Mutating a minibinder against a Lachnospiraceae mobilization protein

The target was a mobilization protein from Lachnospiraceae, possibly a single domain of it.

Target sequence: MNQSKDVRNIQKKFKINKAEEILLTQRINKSGLTASEYIRQSVLHDNPVAVIDKANIIIPQLADISSLTNDLLDCDTLPPDQRDIVNLIQKGVLELWQSLSK

Starting binder: SLSEEVKSELRKFLKEEFGPKDPELYKLFEEAFDSLDKGPFSDSDILLLAVAFEAYLENLIEELKKQ

Predicted complex (target, then binder):
């Protein structure tokens, strides 16, 4: 009775598609938190609200991937077979970017 | 071309990283890789490929740090 205002007993529901579920699951797994805890921390932080669609979520991620590939390609210790894979990923990012720009 | 051999390497990594933990997720990654050759890309294909690329690169960076 004394804990009624501290009890988490209110449910909110939202719908996500398959790709959104995958990204959320990966982020939850990386965090080491439960799904409920991860979502609460991500939503209840005092951050500016952004208008979110799939392109706006994906574009910053593609920019990060491009930066990672450039850093790796500048690394002298990157083995040649791994360098080939990094070049493929960089080409793949450009293809995905072009698809989004349509 | 060489992209098939390199795609095989990325698929091997994804199978090892996600296969035991989430076989259904691995299957979705495979479907997204098939889309690379065929287009047009759905939004979910783009997100899956981006997640796969980032996971591979992060693992590679960690391996390079161990040298």

All structures and outcomes here were predicted by computation, and none was measured in an assay.

The first candidate carried the binder mutations L36V, D43Y and L49I. L36, in helix 2, had no steady target contact, while in helix 3, D43 lay against target K54 and L49 against target L96. With these swapped in, the binder ended up stronger in the prediction and became the current lead. Y43 touched target K54, I58 and L100, whereas V36 and I49 only grazed target L96. The tyrosine ring may have covered hydrophobic surface that aspartate could not, though its effect was not isolated.

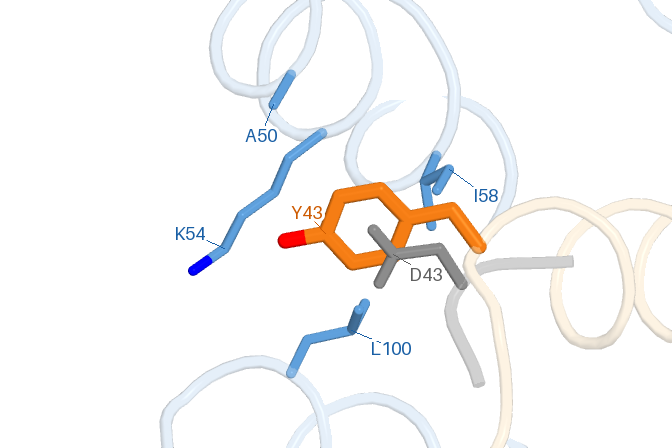
D43Y near target A50, K54, I58 and L100, with the old side chain gray, the new one orange and target residues blue. These views use one predicted model apiece and draw its polar contacts as dashes; the text counts only contacts that most of the models share.

Next came L47F and L60N in helix 3, where L47 touched target I57 and L60 met target L72, L78 and Q82. Introducing them sharply lowered predicted binding. No reliable pose emerged, so the cause was uncertain, though asparagine may have been a poor partner for the target's leucines.

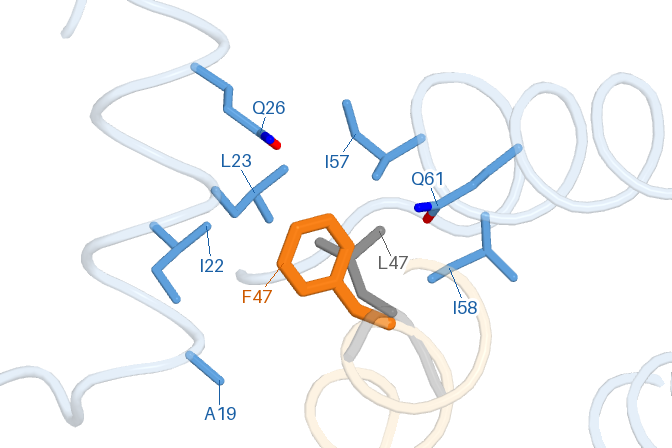
L47F near target L23, I57, I58 and Q61.

Another candidate combined L2F, I46W and L57R. The binder's N-terminal L2 rested on target G92, I46 on target L96 and L100, and L57 among target L68, T69, L72 and I89. In the modelled complex, this variant was strongly affinity-reducing. It could not be placed with confidence. A charge in the largely hydrophobic site of L57 was one plausible cause.

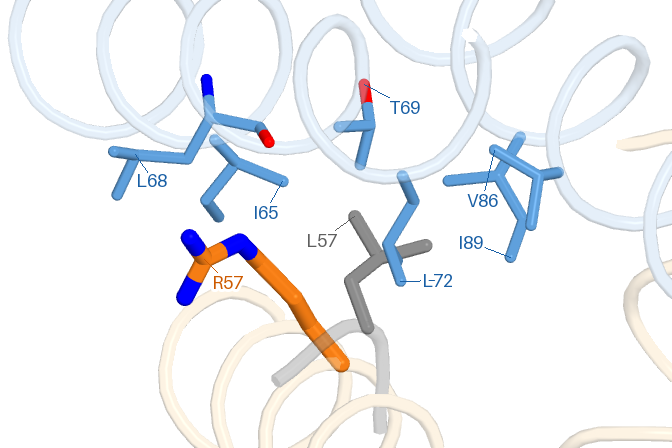
L57R near target L68, T69, L72 and I89.

S3F, S44W and I46E followed. Binder S3 touched target L88, S44 had no steady partner, and I46 lay against target L96 and L100. For predicted binding, the set was highly detrimental. The pose was again uncertain. Burying glutamate against leucines would be costly, but either new aromatic residue could also have interfered.

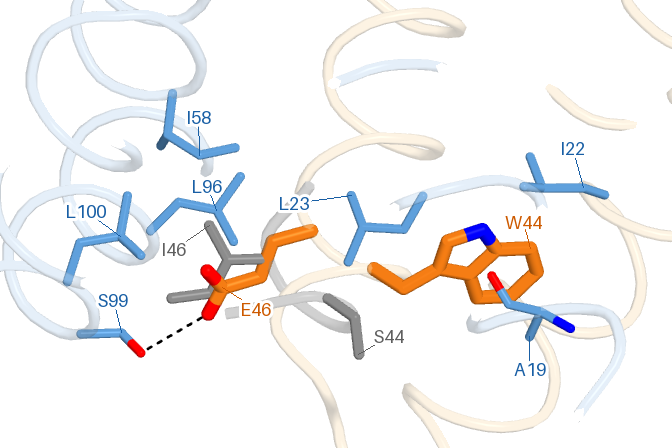
I46E and S44W near target L23, I58, L96 and L100.

F41P changed only the loop before helix 3, where F41 touched target S99. With proline swapped in, the binder was predicted to be stronger and became the current lead. P41 kept the S99 contact, and binder A50 regained a contact with target Q61 that the first candidate had lost. Proline may have stiffened the loop, but the contacts offered little explanation.

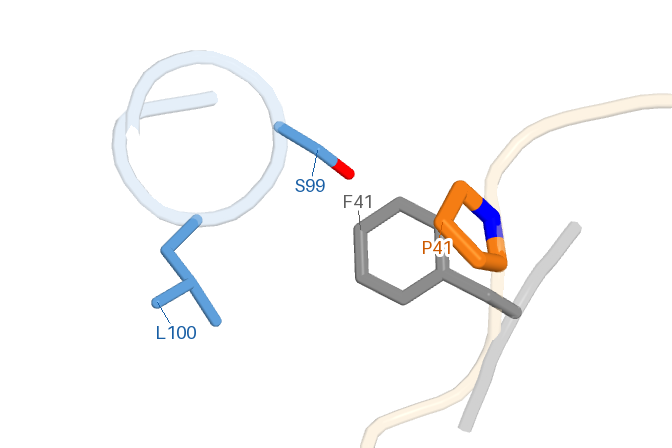
F41P beside target S99 and L100.

The next candidate made S1P, L47Y and E54Q. In the current lead, the backbone of S1 hydrogen-bonded to target E95, L47 touched target L23 and I58, and E54 hydrogen-bonded to target Q61. Introducing these mutations left predicted binding about the same, and they were not kept. P1 only brushed target E95, Y47 lay against target Q61, and Q54 preserved the hydrogen bond while touching target I65. Position 54 apparently did not require a charge.

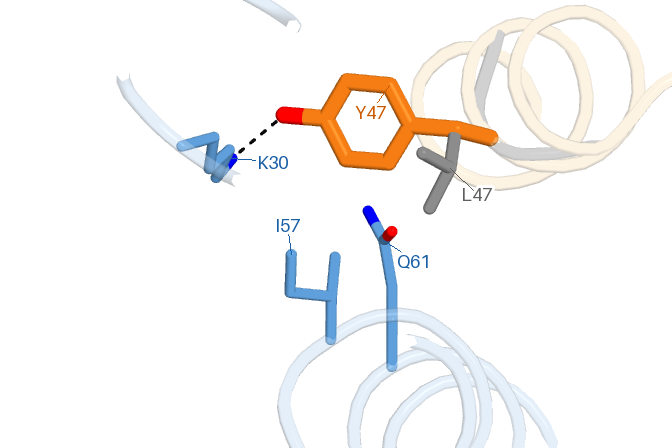
L47Y near target K30, I57 and Q61, with the old binder overlaid on the new pose.

L48R and L57S replaced two helix 3 leucines, the first touching target A19 and the second target L68, T69, L72 and I89. In the computed complex, this variant was affinity-reducing. The pose shifted, R48 found no steady partner, and S57 retained only target L68. Serine was probably too small and polar for the site, although the loss at position 48 may have contributed.

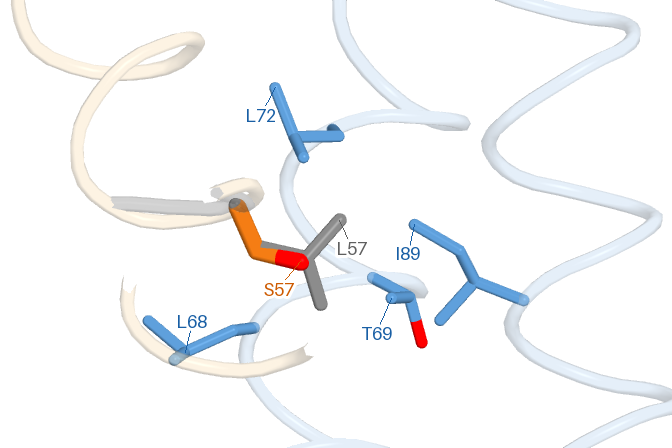
L57S near target L68, T69, L72 and I89, with the old binder overlaid on the new pose.

V6L and L60V were then paired. V6, in helix 1, contacted target L88 and I89, and L60 contacted target L72, L78 and Q82. For predicted binding, the pair was beneficial, and this candidate became the current lead. L6 kept the same partners, while V60 gave up target L78. Elsewhere, binder F53 gained target G92 and L96, and binder L57 gained target V86. The size changes may together have seated helix 3 more snugly.

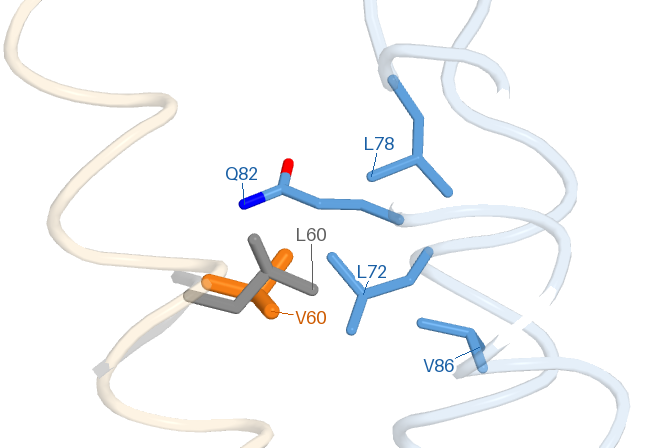
L60V near target L72, L78, Q82 and V86.

The next mutations were L6I and F53I. L6 touched target L88 and I89, while F53, midway along helix 3, spanned target I65, I89, G92, V93 and L96. Swapping in the isoleucines gave a much weaker binder in the prediction. I6 kept its partners, but I53 reached only target I65 and I89. The ring was the likelier loss, since a broad side chain can fill the space that a glycine such as target G92 leaves on a helix.

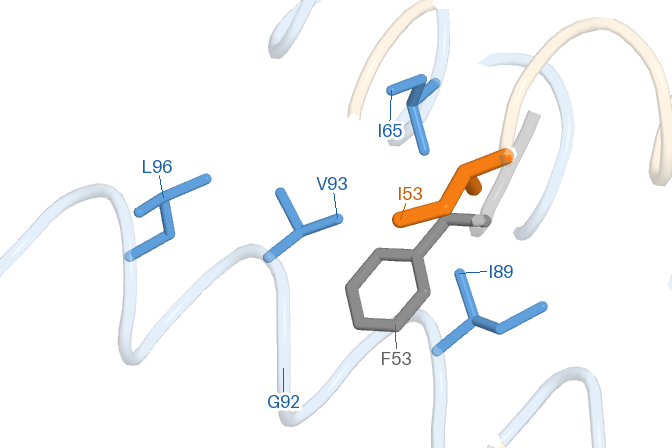
F53I near target I65, I89, G92, V93 and L96.

L2Y, I46W and F53V altered the binder residues facing target G92, the target's L96 and L100 pair, and that same aromatic site, respectively. Introducing them greatly lowered predicted binding. Y2 moved to target L88, W46 kept only target L96, and V53 lost target G92, V93 and L96. Binder E54 also came near the like charge of target D64. The result again suggested that position 53 needed a large side chain, without isolating it.

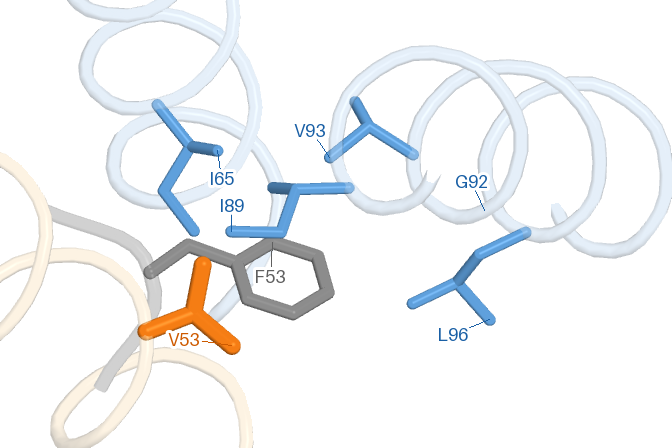
F53V near target I65, I89, G92, V93 and L96.

D22W and V60T came next. D22, in a binder loop, grazed target K18, and V60 touched target L72 and Q82. In the modelled complex, the variant was roughly affinity-neutral and was set aside. The pose shifted, W22 made no steady contact, and T60 kept target L72. Threonine resembles valine in shape and retains a methyl group, which may explain why it was tolerated when the asparagine candidate was not.

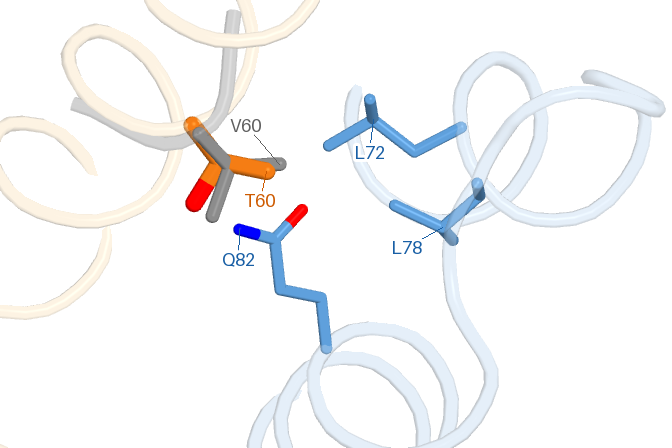
V60T near target L72, L78 and Q82.

Another candidate carried E9L, P41V and E54D. Binder E9 touched target I85, P41 touched target S99, and E54 formed a salt bridge with target K30 and a hydrogen bond to target Q61. For predicted binding, the set was neutral, leaving the current lead in place. L9 still met I85, and V41 skimmed S99. The shorter D54 kept the salt bridge but lost the hydrogen bond, perhaps offset by a new one from binder Y56 to target Q82.

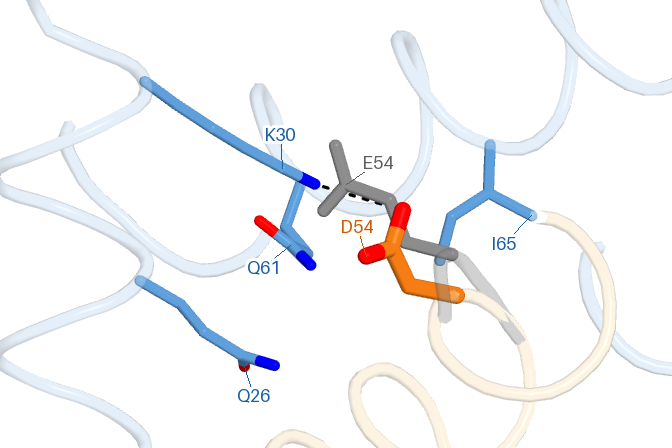
E54D near target Q26, K30, Q61 and I65.

L6Y, V36I and E63D followed. L6 lay against target L88 and I89, while V36 and E63 only brushed target L96 and Q82, respectively. With these swapped in, the binder was predicted to bind much like the current lead, which was retained. Y6 touched target L88, K91, G92 and E95 and hydrogen-bonded to the backbone of L88 and G92. D63 hydrogen-bonded to target Q82, and I36 had no steady contact. Lost contacts at binder S1, L2 and E5 may have cancelled the gains.

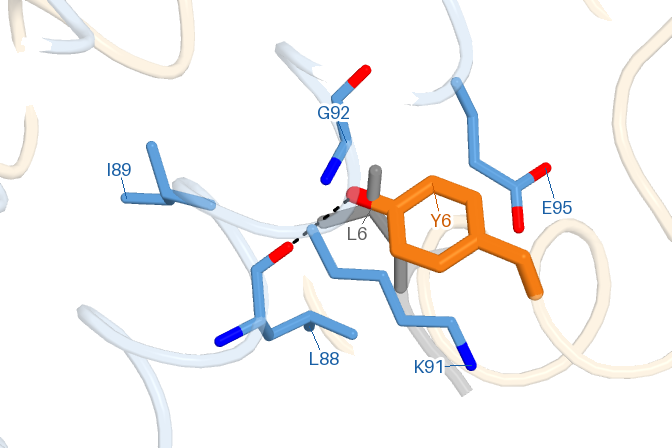
L6Y near target L88, I89, K91, G92 and E95, with the old binder overlaid on the new pose.

L28Y, A50H and E63L were tested together. L28, in helix 2, touched target A19, binder A50 sat against target Q61, and E63 grazed target Q82. Introducing them lowered predicted binding by a wide margin. Y28 lost its contact, H50 met target Q61, L62 and I65, and L63 still only skimmed Q82. Histidine may have crowded a space suited to alanine, though the contacts did not settle the cause.

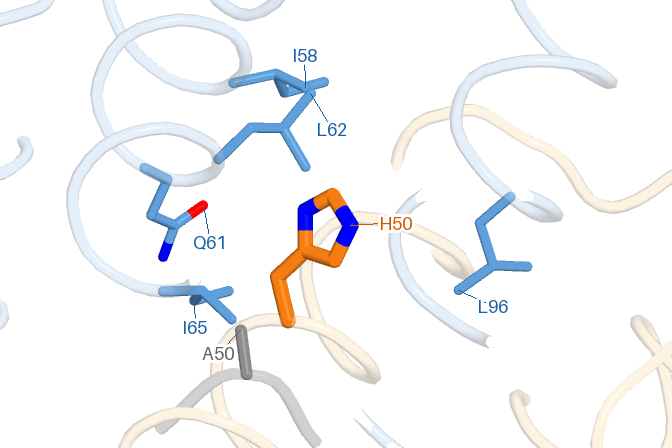
A50H near target I58, Q61, L62 and I65.

L6Y, at the position facing target L88 and I89, was then paired with L64Q, which replaced a leucine touching L78 in a target loop. In the computed complex, this variant was affinity-reducing. Y6 now touched only L88, and Q64 exchanged the L78 contact for a hydrogen bond to target T77. Because Y6 had been tolerated earlier, the lost hydrophobic contact at position 64 was a reasonable suspect, although the tyrosine also sat differently here.

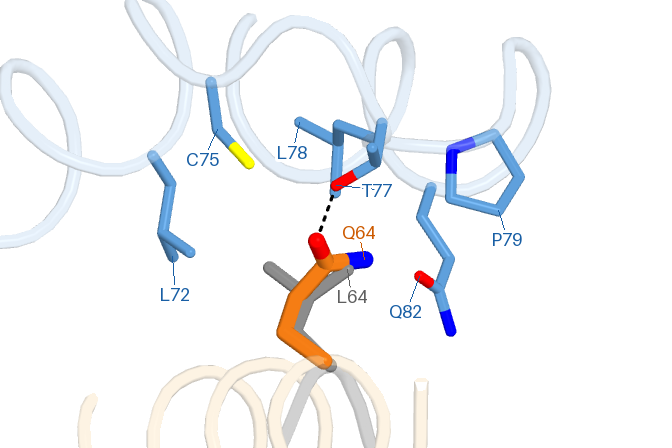
L64Q near target L72, T77, L78 and P79.

P41F restored the original residue at the loop position touching target S99. For predicted binding, it was neutral and was not adopted. F41 also touched S99, and the backbone of binder L2 gained a hydrogen bond to target E95. Proline's earlier advantage therefore seemed to depend on the surrounding sequence.

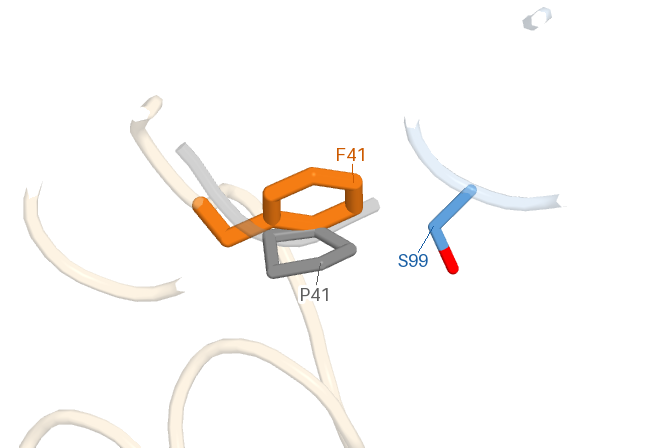
P41F beside target S99.

The best design overall was the candidate that added V6L and L60V to L36V, D43Y, L49I and F41P. It had a confidently modelled interface and was predicted to bind far better than the starting binder.

Final binder: SLSEELKSELRKFLKEEFGPKDPELYKLFEEAFDSVDKGPPSYSDILLIAVAFEAYLENVIEELKKQ

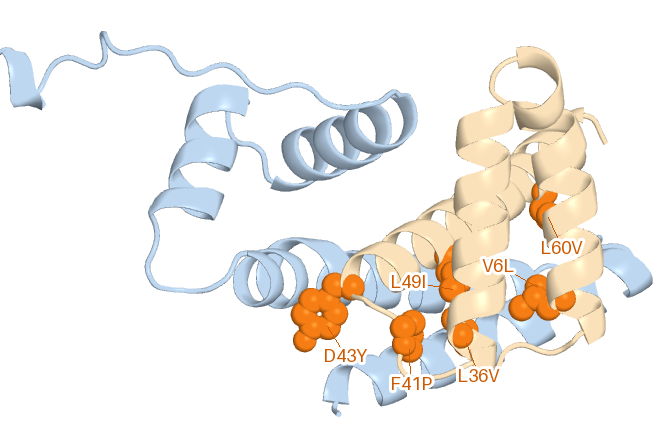
The whole final complex, with the target pale blue, the binder pale orange and side chains that differ from the start as orange spheres.

For this target, the predictions favored a largely hydrophobic face along binder helix 3, although most of the evidence came from combined mutations. That face had tyrosine at 43 against target K54, I58 and L100, isoleucine at 46 against target L96 and L100, and a small residue at 50. Phenylalanine at 53 covered target G92 and its neighbors, and leucine at 57 sat among target L68, L72 and I89. A compact branched residue suited 60, and leucine suited 64, with leucine at 6 adding support against target L88 and I89. Positions 9, 22, 41 and 54 were more forgiving.

The predictions argued against shrinking 53, placing polar or charged residues at 46, 57 or 64, and adding bulk at 46 or 50. They favored preserving hydrophobic fit over trading it for new hydrogen bonds.